Designing a minibinder against a Bacillota SGNH hydrolase-type esterase

How does a small protein hold on to a surface where greasy patches lie among charged side chains? That was the problem posed by this site on an SGNH hydrolase-type esterase domain-containing protein from Bacillota. Its helices and loops presented phenylalanines and alanines alongside glutamates and arginines. Covering nonpolar surface generally pays, but covering a charge costs energy unless something replaces the water around it.

The target sequence was: MKEILCFGDSNTHGYMPGVGTRYPLDVRWSGRLAGLLGEGYHVVEEGLDGRTTAFEDELQPWRSGLGYIGGCVKSHAPLDLIIIMLGTNDAKTRYGVSAEEIGFGLRELIAKIETFFRYNGAHYGPCPKLLVISPVPMPQTGGDPEFNEESLKKQAGLKAVYRPIAEEMGCAFAAAEDWIGPDLLGEDYCHYLPEAHRIFAEKTAQLVRELLG

The starting binder, 94 residues long, was: DDDDFDEDEVARLPWKEKLRLLARRMGREYGGPVRPPFRLPSGRVVVVEDEDDVDDLDEDDEEMEEAFRRYLRFLKRVRYGTPSLRRLIRALAR

Modelled complex:
């Protein structure tokens, strides 16, 4: 049994643009991924609306990936693969961080995972493989003042920021924007439509088979 | 002892010595050389795997000093690490 953790934000949780509830399991990408991989694989869903790499939302706690990842990997170990897709929410105006600082957040998240398993592998198993996926950048502002024009620029830069970090830290890398065009985002220009979830799951399944199979 | 340091003395250290101290402490925390490469505006990439790598940096390297200060500010902002490490980071960031 190969254990796969999907660690992400609202687009991993399956937030339905315009509606605000969660896509059914067979529509959201992590659930579709489980269906595509089939027997021999177990997919653990850890998508949380608003999750960032490392930045805490003072108004809505528990948003920091870095703050949560320790308990998360302890709860789900042993793991064969962790898939990380974060960064969209880091670009919100409330956090006031640069694309470079979002990169620091990703780096520290990966480092915390790798350090945990390095020191605890006898109990929790070896360090899983890591796949970093840069999120699709918003093509335009969608009326939410937390995603302004500077937010768009930060998001647009994440592919270029994340790739060398992933390479340096021994992670596989993909950019969701290479798979999903802006026309497959909802009316909020942020959250994936069902067709985007389908494509994301299929591309991710290919990568999972290459990494684990 | 990781708590056995004078915060005022640490705050007054030259930036290279601050970087050396951080690299030493991070080495213990990570069990190995897991540090960000500092990707500088000039295009230079500086890798600090351990405290010995600091010897290759010039004290008057303003670009690297600024990159290091941005990293410290990030670590402080996210309240990185144990209480002992946070205390060190606060002193380094002063």
């Amino acid at each position: 049994m190969k254990e796969i953790l999907c660690f992400g934000d609202s687009n991993t949780h399956g937030y339905m643009p315009g509606v605000g509830t969660r896509y059914p399991l067979d529509v959201r990408w992590s659930g579709r991924l489980a269906g595509l991989l089939g027997e021999g694989y177990h997919v653990v869903e850890e998508g949380l609306d608003g999750r960032t790499t490392a930045f805490e939302d003072e108004l809505q706690p528990w948003r920091s990936g870095l703050g949560y990842i320790g308990g998360c990997v302890k709860s789900h170990a042993p793991l064969d693969l962790i898939i990380i897709m974060l960064g969209t929410n880091d670009a919100k105006t409330r956090y006031g961080v640069s694309a470079e600082e979002i990169g620091f957040g990703l780096r520290e998240l990966i480092a915390k995972i790798e350090t945990f398993f390095r020191y605890n592998g006898a109990h929790y198993g070896p360090c899983p493989k890591l796949l970093v996926i840069s999120p699709v950048p918003m093509p335009q502002t969608g009326g939410d003042p937390e995603f302004n024009e500077e937010s768009l620029k930060k998001q647009a830069g994440l592919k270029a920021v994340y790739r060398p970090i992933a390479e340096e830290m021994g992670c596989a890398f993909a950019a969701a924007e290479d798979w999903i065009g802006p026309d497959l985002l909802g009316e909020d220009y942020c959250h994936y439509l069902p067709e985007a979830h389908r494509i994301f799951a299929e591309k991710t399944a290919q990568l999972v088979r290459e990494l684990l199979g | 002892d990781d708590d056995d340091f004078d915060e005022d003395e640490v705050a007054r250290l030259p930036w290279k010595e601050k970087l050396r101290l951080l690299a030493r402490r991070m080495g213990r925390e990570y069990g190995g050389p897991v540090r960000p490469p500092f990707r500088l505006p000039s295009g230079r990439v500086v890798v600090v795997e351990d405290e010995d790598d600091v010897d290759d940096l010039d004290e008057d390297d303003e670009e690297m000093e600024e990159a290091f200060r941005r990293y410290l500010r990030f670590l402080k902002r996210v309240r990185y690490g144990t209480p002992s490490l946070r205390r060190l980071i606060r002193a380094l960031a002063r």

All the structures and outcomes described here were computed from a structural model, so they are plausible predictions that no experiment has checked.

At the start, F74 in the binder's fourth helix lay across target A54, F55, F104, G105 and E108, while binder R77 and V78 also met target F55. Binder Y30, Y71 and Y80 were hydrogen-bonded to target E108, and the binder's first strand ran past target R107, P164 and E168. At each step, a script mutated the current lead, meaning the best design so far, and the result was compared with that lead.

Step 1. G31R, in a binder loop, was combined with R77F, in the fourth helix, and predicted affinity decreased. The backbone of binder G31 had made a hydrogen bond to target Y119, and R77 had rested against target F55. The mutant could not be placed reliably on the target, so there were no new contacts to read, and neither mutation could be blamed alone. The starting design remained the lead.

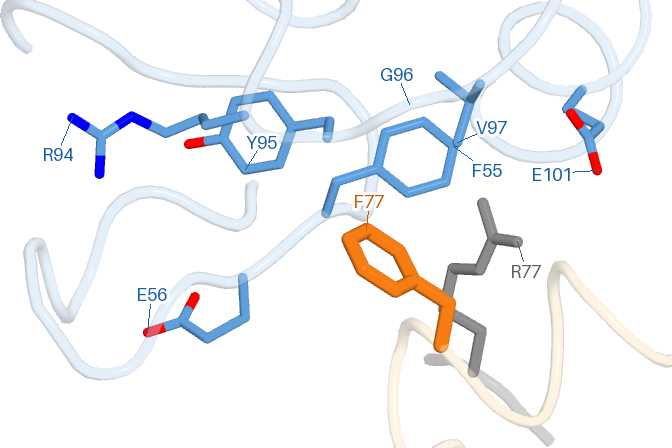
Binder mutation R77F, with the old side chain in gray, the new one in orange, and target residues including F55, Y95 and E101 in blue. These views use one predicted model apiece and draw its polar contacts as dashes; only those that persist from model to model count as bonds in the text.

Step 2. Y30Q, in the binder's second helix, came out ahead in the prediction. The tyrosine had hydrogen-bonded to target E108, leaned on A111 and T115, and bonded through its backbone to R118, whereas the glutamine only grazed target R118 and Y119. Elsewhere, though, binder R35 settled against target R107 and A111, and binder R70 against target E100. Perhaps removing the bulky ring let other parts of the binder sit better, since the local contacts alone did not explain the gain. Y30Q was carried forward.

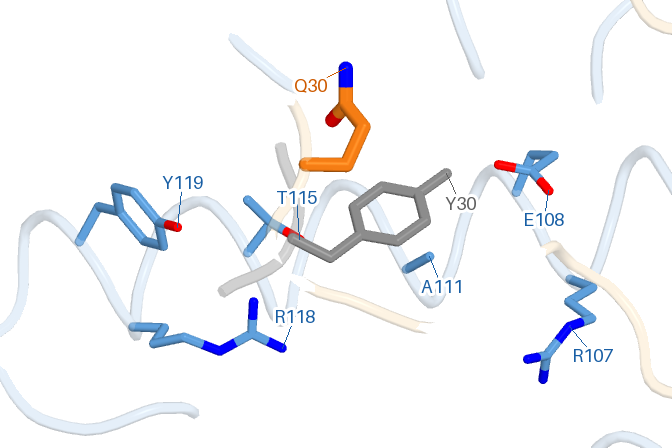
Binder mutation Y30Q, shown with target E108, A111, T115, R118 and Y119.

Step 3. R77V was predicted to impair binding severely. In the current lead, this fourth-helix arginine lay against target F55 and Y95 and hydrogen-bonded to the Y95 backbone. With valine, no dependable arrangement of the complex emerged. A short, branched side chain cannot supply that reach or that bond, and it suits a helix less well, any of which might have mattered. The mutation was dropped.

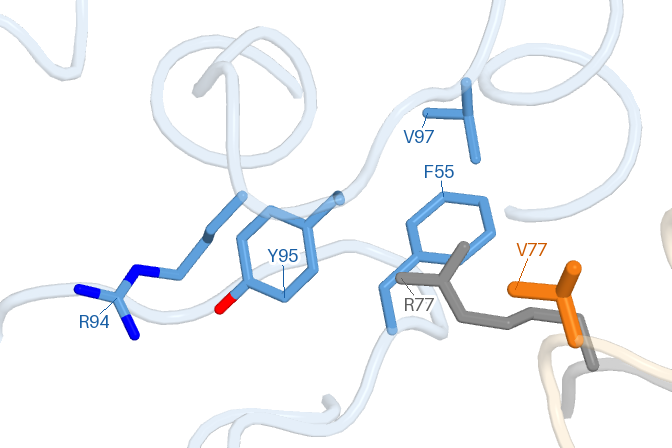
Binder mutation R77V, shown with target F55, R94, Y95 and V97.

Step 4. With Y71L and R77Q together in the fourth helix, predicted affinity decreased sharply. Binder Y71 had touched target F104 and hydrogen-bonded to E108, while R77 had engaged the target loops at F55 and Y95. Leucine lacks the hydroxyl, and glutamine is shorter than arginine and uncharged. Either loss could have contributed, but the model left the mutant's position uncertain and the effects could not be separated. Neither mutation was kept.

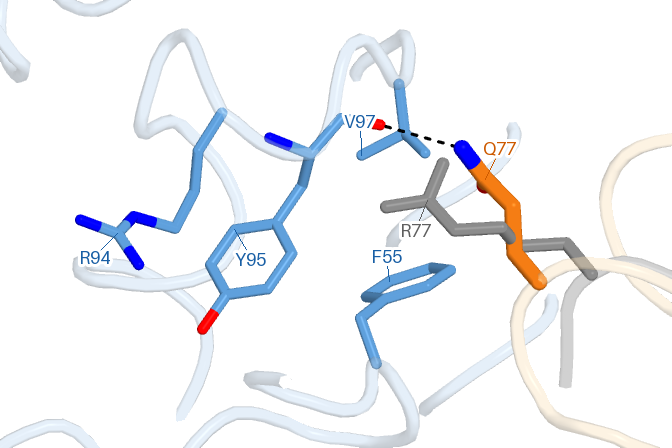
Binder mutation R77Q, shown with target F55, R94, Y95 and V97.

Step 5. P36Y, in the binder's first strand, was predicted to boost binding greatly. The proline had sat against target F104 and R107. The tyrosine instead lay along target E108 and A111 and made a hydrogen bond to E108, which proline cannot do, and this plausibly drove the gain. The neighbors shifted too. Binder P33 gained contact and a backbone hydrogen bond with target Y119, binder R35 left target R107 and A111 to bond with the E168 backbone, and binder Y71 lost touch with target F104. This design became the current lead.

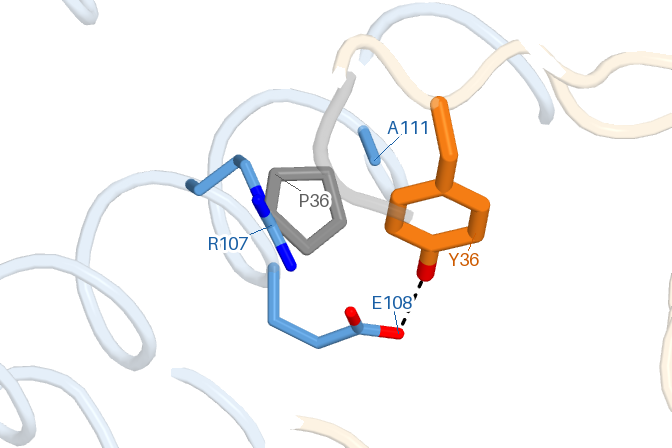
Binder mutation P36Y, with the old binder laid onto the new pose, beside target R107, E108 and A111.

Step 6. Q30P came out far behind in the prediction. Binder Q30 had by now come to rest on target T115, while the proline only brushed T115 and Y119. Binder P33 lost its hold on target Y119, and binder Y36 its hydrogen bond to target E108. New contacts, including a backbone bond from binder G31 to target R118, did not compensate. Proline lacks the amide hydrogen that a helix uses, so it may have distorted the second helix and the loop beyond. Glutamine stayed.

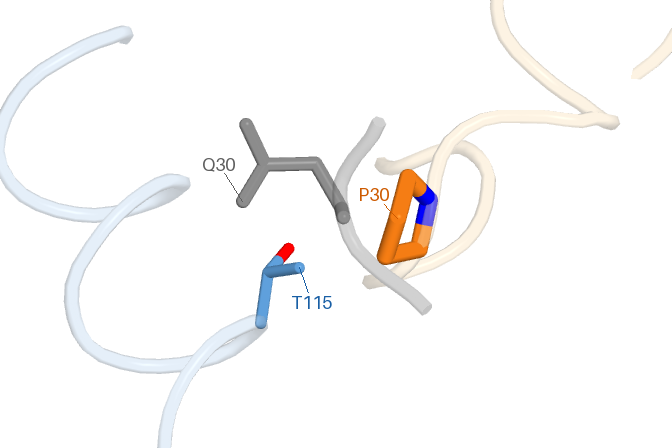
Binder mutation Q30P, shown with target T115.

Step 7. The loop mutation P33Y was expected to reduce affinity substantially. Binder P33 had nestled against target Y119 and bonded to it through the backbone. The tyrosine lay against target R118 instead, and the bond to Y119 passed to binder G31. Further along, binder Y36 gave up target E108 for R107, and binder P37 lost target M169. The large ring may have rearranged the loop and pulled the adjoining strand out of place. The lead was unchanged.

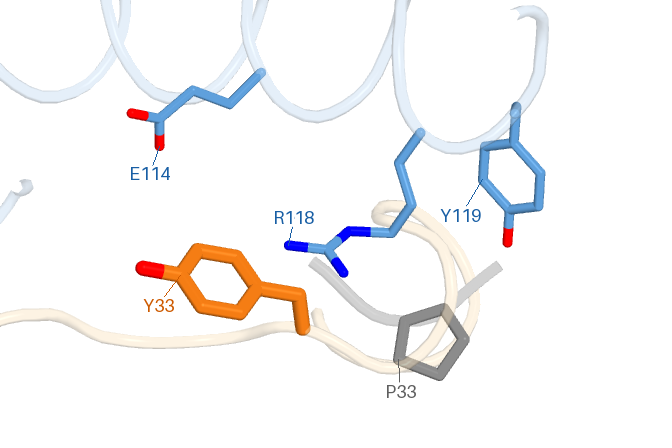
Binder mutation P33Y, shown with target E114, R118 and Y119.

Step 8. Predicted affinity fell steeply with F74I, in the fourth helix. The phenylalanine had covered target A54, F55, F104, G105 and E108, and with isoleucine the model found no trustworthy way to seat the binder. Glycine has no side chain, so target G105 probably left a shallow hollow that a broad, flat ring could fill better than a branched aliphatic group. F74 was retained.

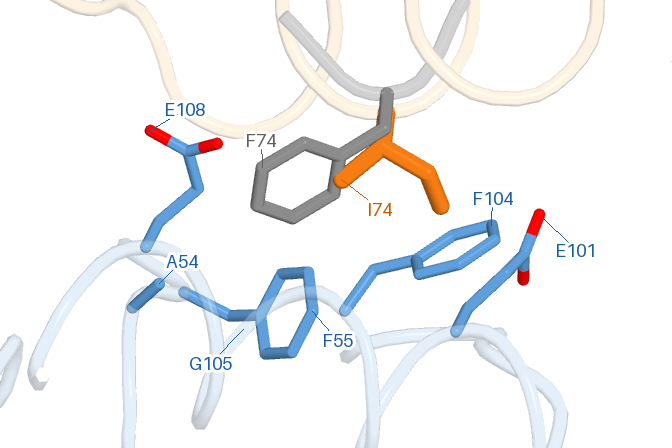
Binder mutation F74I, shown with target A54, F55, F104, G105 and E108.

Step 9. F74L, paired with Y80P in the loop after the fourth helix, was predicted to diminish binding markedly. Leucine reached only target E101 and F104. Proline made no lasting contact, where binder Y80 had touched target L66 and hydrogen-bonded to E108. Binder Y71, L75 and V78 gathered on target F104, while contacts with target P164, E168 and M169 were lost. This fitted a preference for a ring at position 74, although Y80P could also have been responsible. Both mutations were discarded.

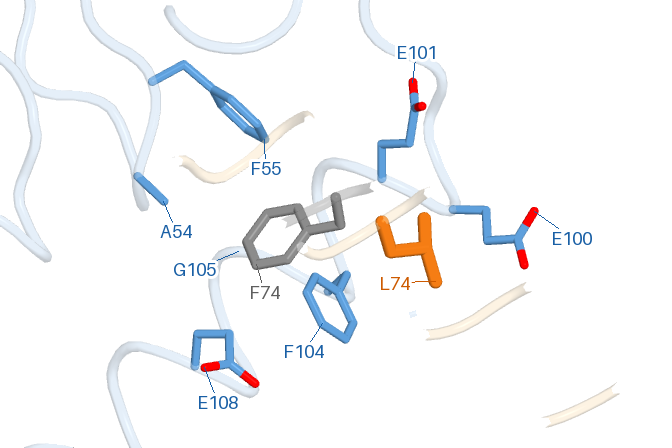
Binder mutation F74L, shown with target residues including F55, E101, F104 and E108.

Step 10. R79Q left predicted affinity essentially unchanged. Neither arginine nor glutamine at this binder loop position held a persistent contact with the target, which probably explained the indifference. Binder P33 no longer leaned on target Y119, at no evident cost. The current lead kept R79.

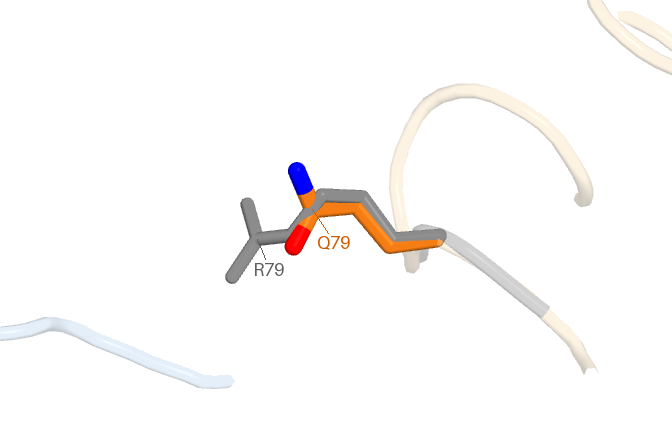
Binder mutation R79Q, with no target residue near enough to be drawn.

Step 11. Y36R, in the first strand, was expected to enhance affinity. The tyrosine's hydrogen bond to target E108 and its contact with A111 gave way to a salt bridge with E108. A positive charge was plausibly a better partner for that carboxylate than a neutral hydroxyl. Binder P37 also gained contact with target R107, and binder Y71 with target E108, although binder Y80 let go of E108 and binder P33 kept only its backbone bond to target Y119. R36 entered the lead.

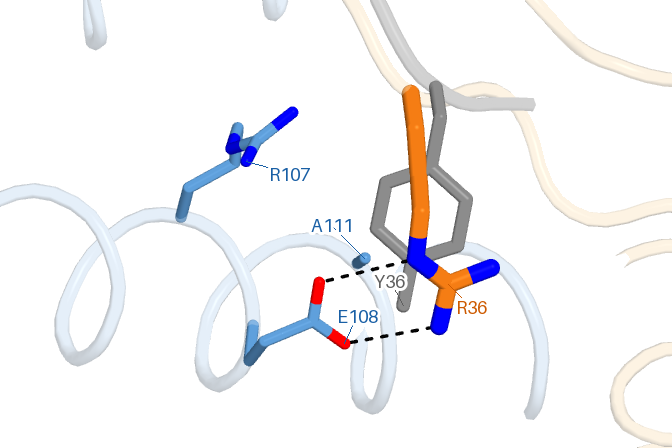
Binder mutation Y36R, shown with target R107, E108 and A111.

Step 12. Together, P33E in the loop and R77K in the fourth helix were predicted to improve binding. Binder E33 simply preserved the backbone bond to target Y119. R77 had bonded to the target Y95 backbone and touched V97, whereas K77 bonded to the G96 backbone and formed a salt bridge with E101. Among other shifts, binder F74 traded target A54 for E101, and binder R79 reached target E56. The new charge pair was an attractive explanation, but neither mutation was tried alone. Both were carried forward.

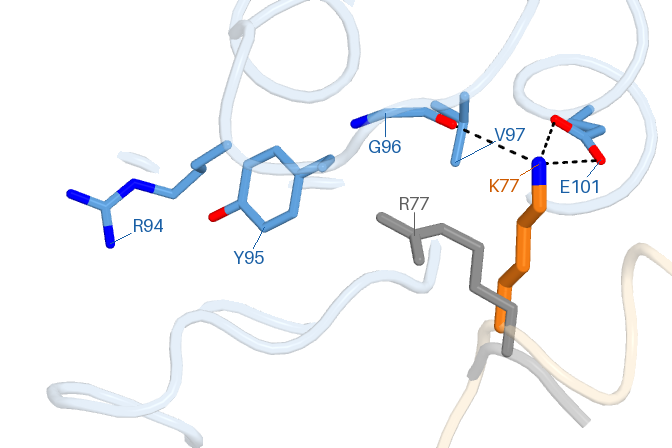
Binder mutation R77K, shown with target Y95, G96, V97 and E101.

Step 13. R36K came out behind in the prediction. Lysine preserved the salt bridge with target E108 but lost the close fit that arginine had made against that residue, and no other contacts changed. Charge was apparently only part of the story, and arginine's flat guanidinium group may have added useful surface. The lead kept R36.

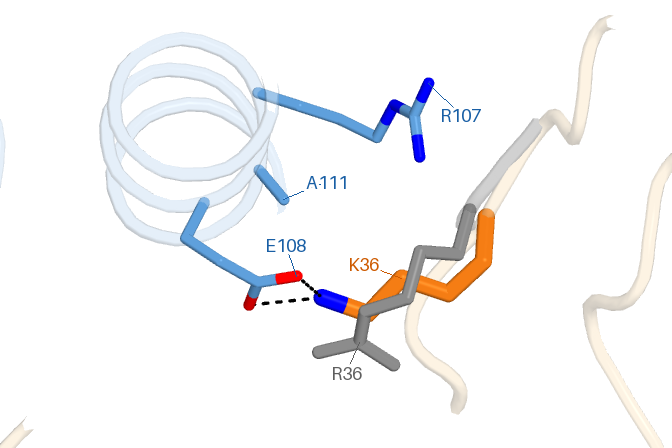
Binder mutation R36K, shown with target R107, E108 and A111.

Step 14. G31S, in the loop just after the second helix, brought a large decrease in predicted affinity. Glycine and serine alike hardly reached target Y119, and the only other change was an added contact between binder R70 and target E100. The contacts did not explain the loss. One possibility was that the loop needed backbone angles that only glycine adopts easily. Serine was not kept.

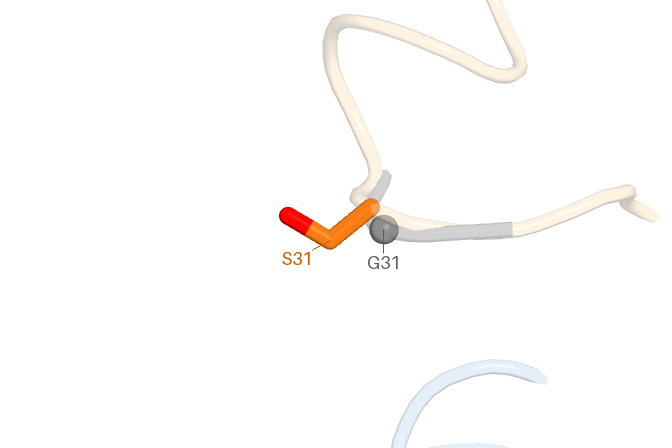
Binder mutation G31S, with no target residue close enough to appear.

Step 15. G31M was predicted to diminish binding strongly. Like glycine, methionine only skimmed target Y119. Binder V34 gained contact with target A111, and binder Y71 with target F104 and R107, but binder R39 no longer lay against target E168, nor binder R79 against target E56. The longer side chain seemed to shift the binder without finding any useful contact of its own. Glycine remained.

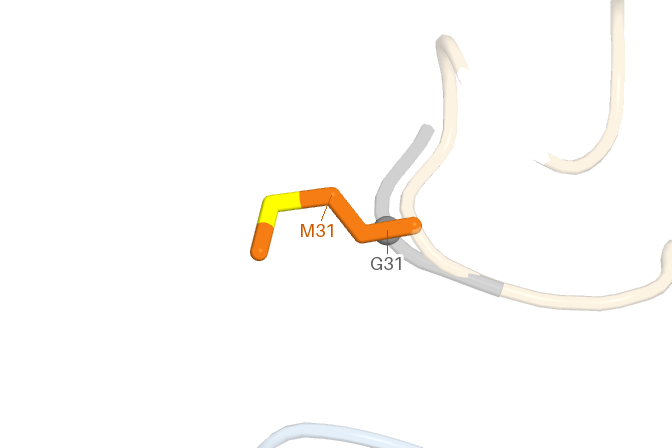
Binder mutation G31M, with no target residue within drawing distance.

Step 16. G31Y was expected to reduce affinity. The tyrosine made only glancing contact with target T115, in place of glycine's with Y119. The backbone bond of binder E33 moved from target Y119 to R118, and binder R35 replaced R39 in a salt bridge with target E168. Since this large ring cost less than serine had, bulk alone was an unlikely cause, and a backbone preference for glycine fitted better. The current lead stood.

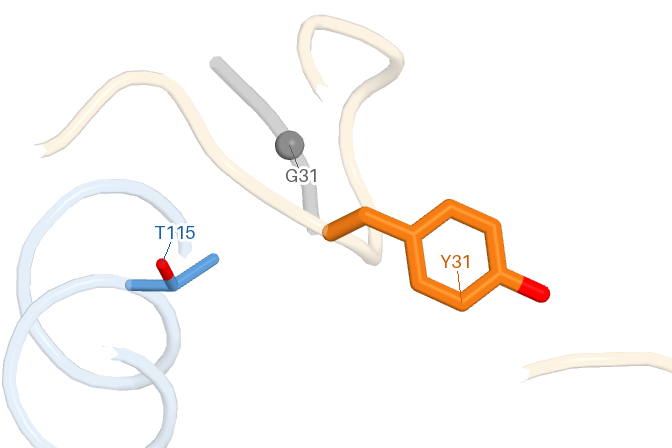
Binder mutation G31Y, with the old binder laid onto the new pose, beside target T115.

The best design overall came from step 12 and differed from the start by Y30Q, P33E, P36R and R77K. It came out far ahead of the starting binder in the prediction, and its interface was modelled with confidence.

Its sequence was: DDDDFDEDEVARLPWKEKLRLLARRMGREQGGEVRRPFRLPSGRVVVVEDEDDVDDLDEDDEEMEEAFRRYLRFLKKVRYGTPSLRRLIRALAR

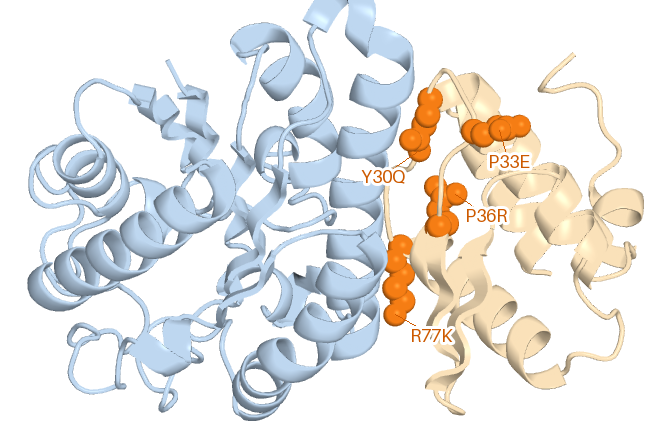
The whole final complex, with the target in pale blue, the binder in pale orange, and the side chains that differ from the start as orange spheres.

So what did this target want from a binder? The predictions favored an aromatic anchor flanked by partners for the target's glutamates. Phenylalanine at binder position 74 covered the patch around target F55, F104 and G105. At position 36, facing target E108, tyrosine did better than proline, and arginine better than tyrosine or lysine. Binder Y71 and Y80 also hydrogen-bonded to E108 in the final model, though neither was mutated alone. Position 77 appeared to suit a long, positive side chain, with lysine reaching target E101. Salt bridges from binder R39, E49 and R70 to target E168, R118 and E100, respectively, extended the interface, but their worth went untested.

Near target T115 and Y119, the predictions favored glutamine at binder position 30, glycine at 31, and proline or glutamate at 33, where the backbone supplied the hydrogen bond. They argued against proline at 30, any of the side chains tried at 31, tyrosine at 33, an aliphatic replacement at 74, and a short or uncharged residue at 77.